# Fitting an antibody to a bacterial STAS domain

A binder for this site has to solve a problem of mixed chemistry. The helices and neighbouring strands of this bacterial STAS domain-containing protein place greasy side chains beside charged and polar ones. Covering the former risks stripping water from the latter without supplying new hydrogen-bond partners.

Target: MFRVKQVRDVSVIDTEGELSRNNMHIFENILEHLSQSDCRNVVLNLGKLRHLDYRLVQRIVDRVIQFQCDGGDLKMANASMYIRQILQAMGVEEEMYGTVEEALLSFLQGEPSGELQ

Starting antibody Fv: VH: EVQLVESGGGVVQPGGSLRLSCAASGFTFSSYNMHWVRQAPGKGLEWVSVIYFLDGSTYYADSVKGRFSISRDDSKNSLYLQMNSLRTEDTALYYCAKDGLLKSRRYTANGGLLDVWGQGTTVTVSS VL: QSVLTQPPSASGTPGQRVTISCSGSSSNIGSNSLNWYQQLPGTAPKLLIYSFRVRPSGVPDRFSGSKSGTSASLAISGLQSEDEADYYCAALDDSLGLVFGGGTKLTVL

Modelled complex:
Amino acid sequence: MFRVKQVRDVSVIDTEGELSRNNMHIFENILEHLSQSDCRNVVLNLGKLRHLDYRLVQRIVDRVIQFQCDGGDLKMANASMYIRQILQAMGVEEEMYGTVEEALLSFLQGEPSGELQ
Amino acid sequence: EVQLVESGGGVVQPGGSLRLSCAASGFTFSSYNMHWVRQAPGKGLEWVSVIYFLDGSTYYADSVKGRFSISRDDSKNSLYLQMNSLRTEDTALYYCAKDGLLKSRRYTANGGLLDVWGQGTTVTVSS
Amino acid sequence: QSVLTQPPSASGTPGQRVTISCSGSSSNIGSNSLNWYQQLPGTAPKLLIYSFRVRPSGVPDRFSGSKSGTSASLAISGLQSEDEADYYCAALDDSLGLVFGGGTKLTVL
Repeated sequence: MFRVKQVRDVSVIDTEGELSRNNMHIFENILEHLSQSDCRNVVLNLGKLRHLDYRLVQRIVDRVIQFQCDGGDLKMANASMYIRQILQAMGVEEEMYGTVEEALLSFLQGEPSGELQ
Repeated sequence: EVQLVESGGGVVQPGGSLRLSCAASGFTFSSYNMHWVRQAPGKGLEWVSVIYFLDGSTYYADSVKGRFSISRDDSKNSLYLQMNSLRTEDTALYYCAKDGLLKSRRYTANGGLLDVWGQGTTVTVSS
Repeated sequence: QSVLTQPPSASGTPGQRVTISCSGSSSNIGSNSLNWYQQLPGTAPKLLIYSFRVRPSGVPDRFSGSKSGTSASLAISGLQSEDEADYYCAALDDSLGLVFGGGTKLTVL
């Protein structure tokens, strides 16, 4: 299940249950609609996600790349230890934010110029 | 330097079998998904199969499903394609290809692109 | 025929800008990433662009990519004779696995 809410100029996507091949298209459609709008900054809240198909990690990182290329970012937050271990096993090397609030605050602090583009 | 070298191609009759090998070097083979891609003479590229490094799960194009079997031996840095019940339409140059790294400013993850290819091995199925 | 549609050929003269289109659907380009591969005559394919528009190390900046809905485009600016090759788009499809386009033969006049 996916819910989208706005916090100022940031979209927060709440995820619940599992993320699998069967519902990945719903998640991708949400991201596509956000990317076509004036919202460039997204937080993916993993707090209620109980399972992640490891084969989908590459598609999530690909969407991060696409947001960064458009001058925004897609940030992951609030993952359980279990979800963190799946992400790390697939090579996600940088730390995710511990809370949604930390991720939201990071957009106010700015990021260094990226290695993309 | 990363290298992929295919072998095991040859001429077989329809209904026959053939086993392709791909020797990998210059990278940590056990940390990457691996693919087979083929190209019939004068035609375009066609994806054949993938094997995932994390759990060894496999996926196939519909055209080869049930006839081909991909496998890997990480201790030998080797990828294999067992081809059974071969048909004339399986005639092609068969490439071994390495999945690569997606790199963003924050996250780096395995998969999503074919960043290194071998030179291929030719399979001819003729009646 | 592939579910990713490319024009079978394209041409230009040295110094010109050429574009190659790739048309798909919501089950591939619309939901998944897209990559471009270059195949020089008699050689293996080479990764040219990934994630619609990111250049790997060593790819000249005259190559660029873009996305529009369920379509993608490869642009080559400052066309050179060595750009004469076959170009393939590729994307994961939700039901077919990885899919390549039919390829575009680029001729440099």

All structures and changes in binding here come from computation, not experiment. Each mutant is built on and compared with the template, the best design so far. Antibody residues are marked VH or VL and numbered sequentially along each chain; unmarked residues are the target's.

## 1. What does VH L54A/Y59W/R106Y do?

VH L54 rests against Y54 and A89, VH Y59 hydrogen-bonds to R55, and VH R106 forms salt bridges with D73 and E111.

Prediction: Computed binding goes down sharply. The mutant has no reliable docked position, so contacts cannot explain the loss.

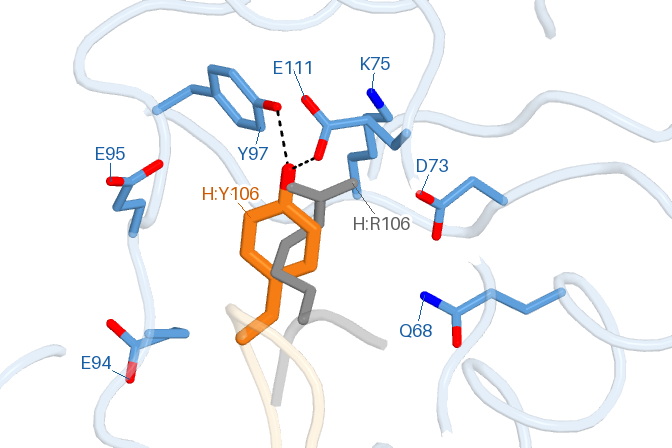
VH R106Y near D73, K75 and E111, with the old side chain gray, the new one orange and target residues blue. Only one of the repeated predictions is pictured each time, with dashes for its possible hydrogen bonds; the text counts only contacts that most of the models share.

## 2. How does VH L54F with VL S33G fare?

VH L54 covers Y54 and A89, while VL S33 hydrogen-bonds to D62.

Prediction: The pair is expected to help and becomes the template. VH F54 also reaches M90, and VL G33 binds D62 through its backbone. The larger ring may cover this hydrophobic patch better, though neither mutation is tested alone.

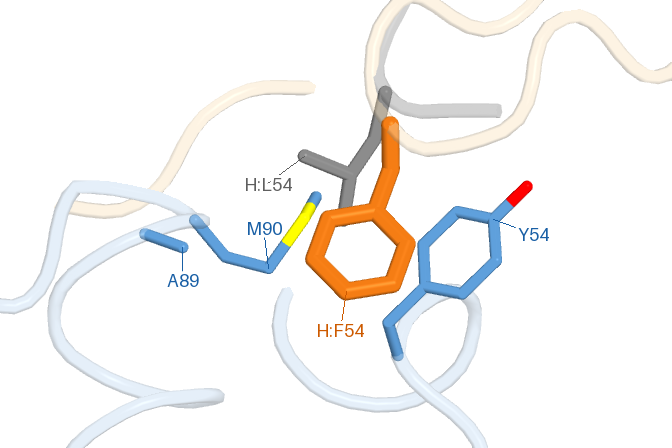
VH L54F beside Y54, A89 and M90.

## 3. What about VH S104A/R106G/G112N?

VH S104 grazes V64, I65 and Q68. VH R106 pairs with D73 but lies near the like-charged K75, and the VH G112 backbone bonds to Q58.

Prediction: Computed binding is about the same, so the template stays. VH A104 settles against V64 and I65, while the D73 salt bridge and the Q58 bond disappear. Better packing and relief from K75 may offset those losses.

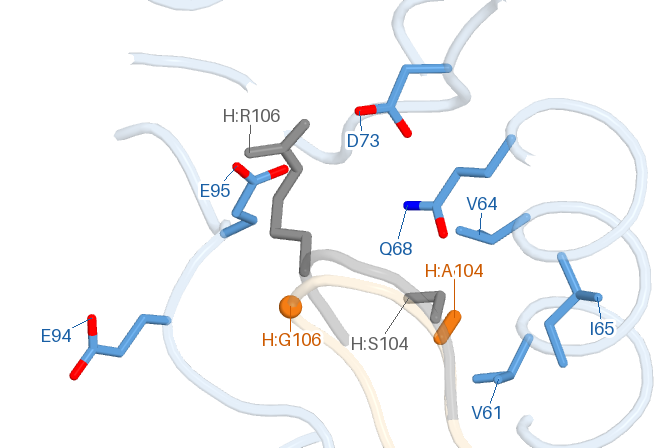
VH R106G and VH S104A with V64, I65, Q68 and D73.

## 4. What follows from VH L102Y with VL F52H/L92V?

VH L102 lies against Q58, D62 and I65. VL F52 contacts Q66, and VL L92 brushes Q58.

Prediction: The modelled interaction gets weaker. VH Y102 keeps the same neighbours and VL H52 hydrogen-bonds to Q66, but VL V92 loses touch. Bonds from VL N32 to R59 and VL G33 to D62 vanish, perhaps because the bulkier tyrosine shifts the fit.

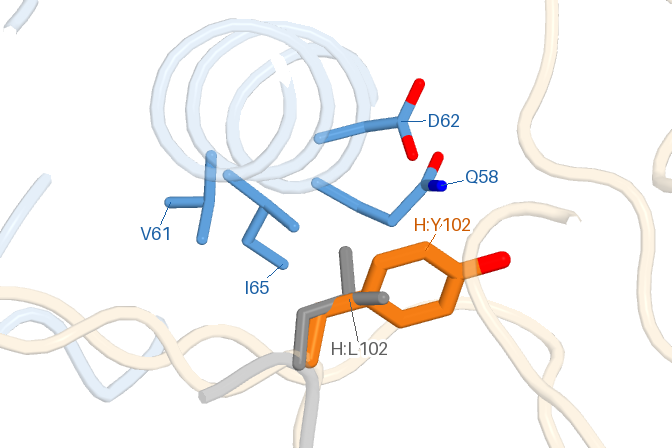
VH L102Y among Q58, V61, D62 and I65.

## 5. How does VH N110R/G112N with VL L92D compare?

VH N110 and VH G112 make backbone hydrogen bonds to M90 and Q58, respectively. VL L92 only skims Q58.

Prediction: Computed binding goes up, and this mutant becomes the template. Both backbone bonds persist, VH R110 lies against M90, and VL D92 hydrogen-bonds to Q58. Arginine's long hydrocarbon stem plausibly suits methionine, while aspartate can accept a bond from glutamine's amide.

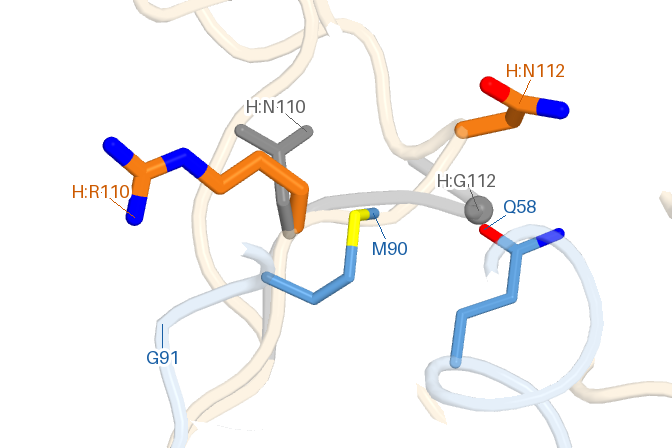
VH N110R and VH G112N near Q58, M90 and G91.

## 6. What happens with VH R105P/Y107I and VL F52Y?

VH R105 bonds to Q68, G72 and D73. VH Y107 nestles against V64, M76 and V92 and hydrogen-bonds to the M76 backbone. VL F52 touches Q66.

Prediction: The combination is predicted to be strongly deleterious. VH P105 retains only a contact with G114, VH I107 touches valines but loses M76, and VL Y52 still meets Q66. Proline has no backbone NH and isoleucine no hydroxyl, so lost hydrogen bonds probably contribute.

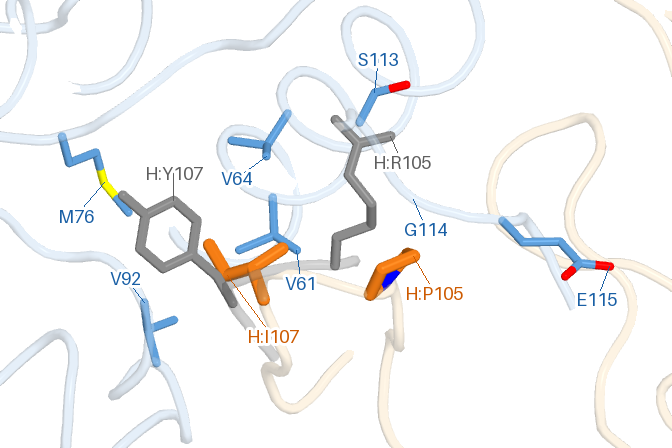
VH Y107I and VH R105P with V64, M76, V92 and G114.

## 7. What comes of VL S31F/G33S/V54L?

The backbones of VL S31 and VL G33 bond to R59 and D62, respectively. VL V54 has only glancing contacts with I65 and Q117.

Prediction: These mutations are expected to hurt. VL F31 adds contacts with H25, E28 and N29, VL S33 bonds to D62, and VL L54 reaches I65. Covering polar residues with a phenyl ring may cost more than it returns.

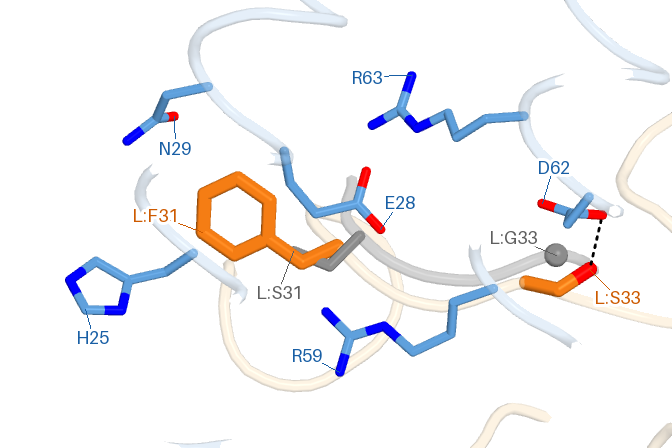
VL S31F and VL G33S near H25, E28, N29, R59 and D62.

## 8. Where does VH N112L with VL R55Y/D92S lead?

Q58 bonds to both the VH N112 backbone and VL D92. VL R55 scarcely reaches Q117.

Prediction: Computed binding goes down. VH L112 keeps the backbone bond and leans on Q58, but VL S92 and VL Y55 make no lasting contact. Q58 seems to prefer a polar partner to extra hydrocarbon.

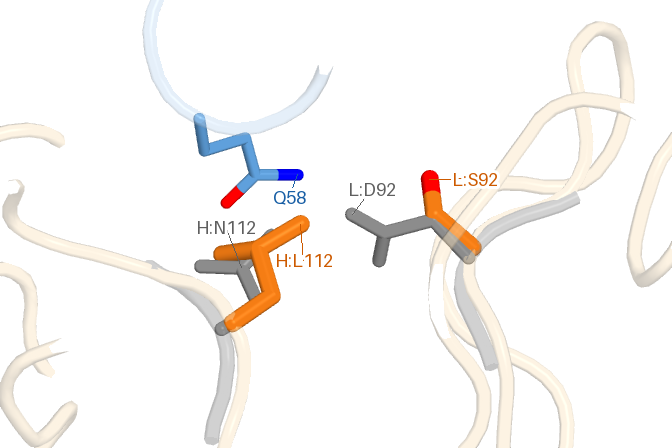
VH N112L and VL D92S around Q58.

## 9. What is the effect of VH Y52S with VL N32Q/S95G?

VH Y52 sits against Y54 and R55, and VL N32 against R59. VL S95 has no stable contact.

Prediction: The set is predicted to be neutral, leaving the template unchanged. VH S52 hydrogen-bonds to Y54 while VH S57 stops doing so, and VL Q32 still touches R59. Packing gained elsewhere, on V61 and I65, may compensate for the missing ring.

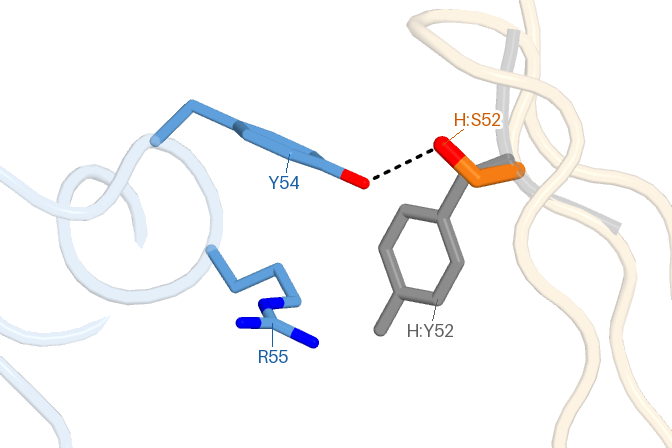
VH Y52S beside Y54 and R55.

## 10. How does VH G111L with VL F52Y/D92P perform?

VH G111 grazes Q58, VL D92 hydrogen-bonds to it, and VL F52 rests on Q66.

Prediction: The modelled interaction gets much weaker. VH L111 meets V57, Q58 and M90, and VL Y52 stays on Q66. However, Q58 loses its bonds to VL position 92 and VH N112, and the VH R110 side chain leaves M90. The leucine may be crowding its neighbours.

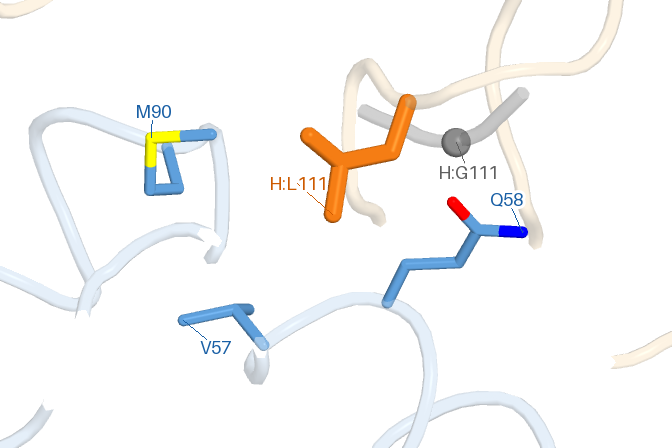
VH G111L against V57, Q58 and M90.

## 11. What do VH Y59G/T108I and VL P56I change?

VH Y59 hydrogen-bonds to R55. VH T108 bonds to the backbones of G91 and V92, while VL P56 makes no sustained contact.

Prediction: Computed binding barely moves, and the template stays. The R55 and G91 bonds go, but VH I108 keeps the backbone pairing with V92. The lost bonds appear dispensable here, or are offset by VH L102 regaining I65.

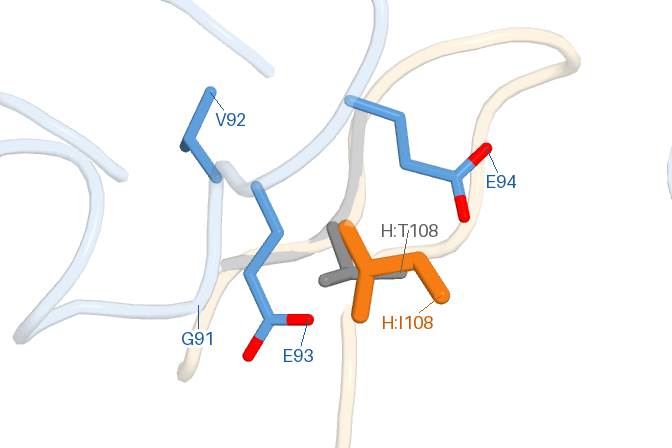
VH T108I near G91 and V92.

## 12. What results from VH D99G/R106G with VL F52N?

VH D99 has no steady target partner. VH R106 bridges to D73 and E111 beside K75, and VL F52 contacts Q66.

Prediction: The trio is predicted to be beneficial and becomes the template. VH G106 gives up the salt bridges but escapes K75. VL N52 and the VL S51 backbone bond to Q66, and VH Y107 reaches E95. Histidine at VL 52 also bonded to Q66 in mutant 4, so asparagine's smaller size may matter, as may the accompanying mutations.

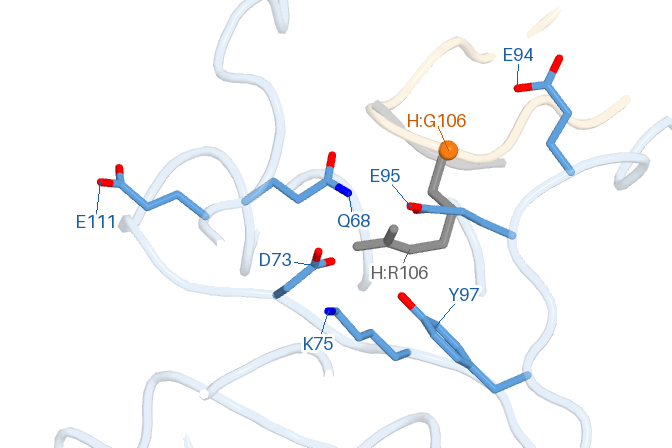
VH R106G with D73, K75, E95 and E111.

## 13. What does VH Y59R/R105L/T108G bring?

VH Y59 bonds to R55, and VH T108 to G91 and V92. VH R105 lies along Q68, S113 and G114.

Prediction: The modelled interaction weakens. VH L105 and VH G108 keep only backbone bonds, to Q68 and V92, and VH R59 sits near R21. Charge repulsion and lost packing are both plausible causes.

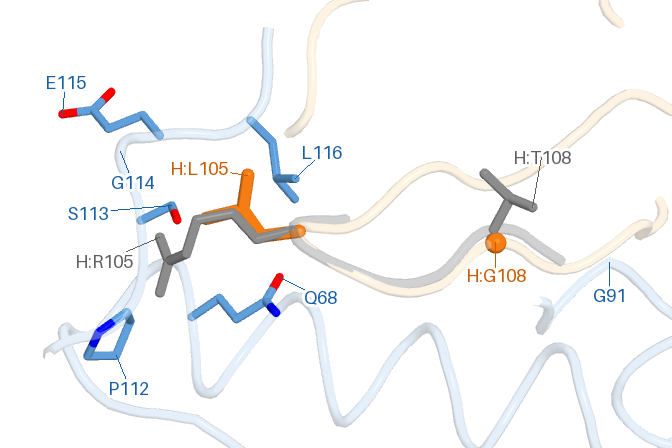
VH R105L and VH T108G with Q68, G91, S113 and G114.

## 14. How does VH D55N/S104F/L113D turn out?

VH D55 hydrogen-bonds to Y54, VH S104 touches I65, and VH L113 brushes Q58.

Prediction: Computed binding goes down steeply. VH N55 keeps its bond, VH F104 spreads over I65, Q68 and C69, and VH D113 bonds to Q58. Yet VH Y107 loses its M76 bond and VH L102 leaves D62, suggesting that the added bulk or charge displaces CDR-H3.

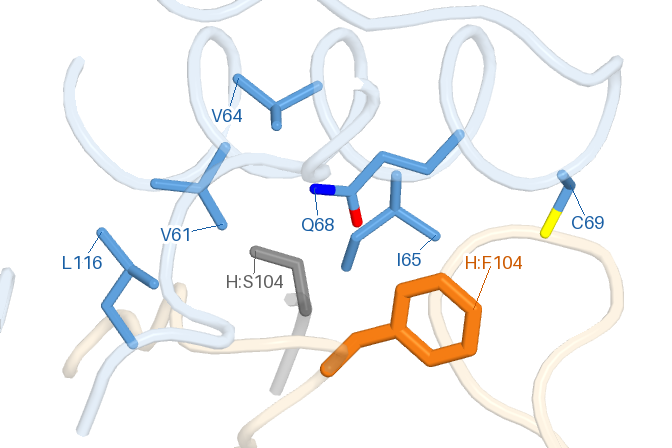
VH S104F near I65, Q68 and C69.

## 15. What about VH F54V/R105M with VL R55T?

VH F54 covers Y54, A89 and M90, and VH R105 runs along Q68, S113 and G114. VL R55 has no consistent contact.

Prediction: This mutant is expected to hurt binding. VH V54 reaches only Y54, VH M105 keeps only the backbone bond to Q68, and VH Y107 loses E95. Both replacements probably cover too little surface.

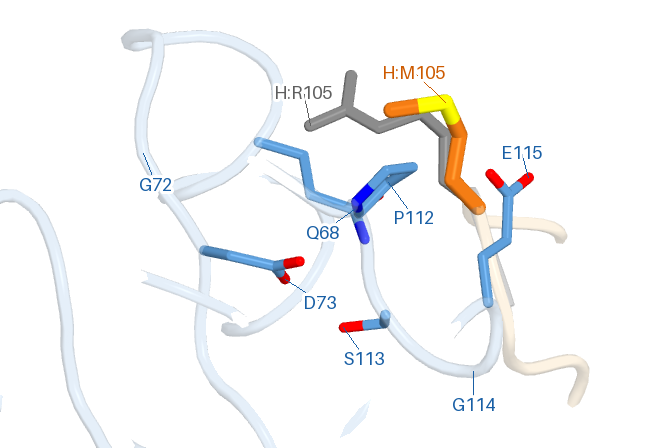
VH R105M near Q68, S113 and G114.

## What this target wants

The best design is mutant 12, carrying VH L54F/D99G/R106G/N110R/G112N and VL S33G/F52N/L92D. Its interface is confidently modelled, and its predicted binding is far stronger than the starting antibody's.

Final design: VH: EVQLVESGGGVVQPGGSLRLSCAASGFTFSSYNMHWVRQAPGKGLEWVSVIYFFDGSTYYADSVKGRFSISRDDSKNSLYLQMNSLRTEDTALYYCAKGGLLKSRGYTARGNLLDVWGQGTTVTVSS VL: QSVLTQPPSASGTPGQRVTISCSGSSSNIGSNGLNWYQQLPGTAPKLLIYSNRVRPSGVPDRFSGSKSGTSASLAISGLQSEDEADYYCAADDDSLGLVFGGGTKLTVL

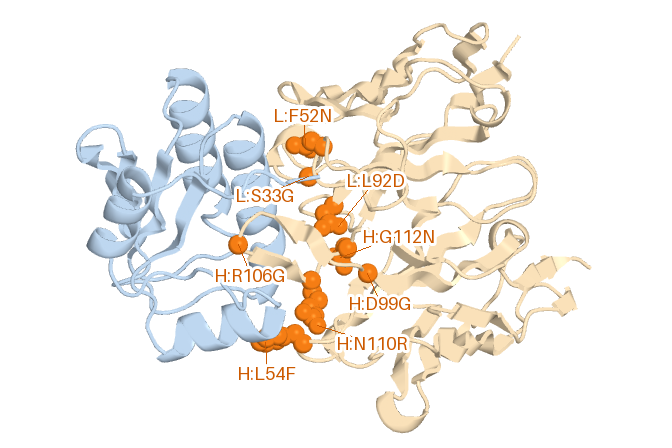
The final complex, with the target pale blue, the antibody pale orange and mutated side chains as orange spheres.

Because mutations always came in groups, preferences at single positions are inferences. The predictions favor a large hydrophobic ring at VH 54 over Y54, A89 and M90. In CDR-H3, they favor leucine at VH 102 against the helix bearing I65, arginine at VH 105 along Q68, and tyrosine at VH 107 to pack by V64 and V92 while bonding to the M76 backbone. VH 108 and VH R110 pair with the backbones of V92 and M90.

On the polar side, they favor aspartate at VL 92 for Q58, a compact amide at VL 52 for Q66, and glycine at VL 33 beside D62. The salt bridges from VL R53 to D70 and VL D94 to R59 remain, while those of VH R106 appear expendable.

The predictions argue against bulk at VH 104 and VH 111, a greasy ring near E28, and a positive charge beside R21. Extra contacts seem a poor trade when they disturb existing hydrogen bonds.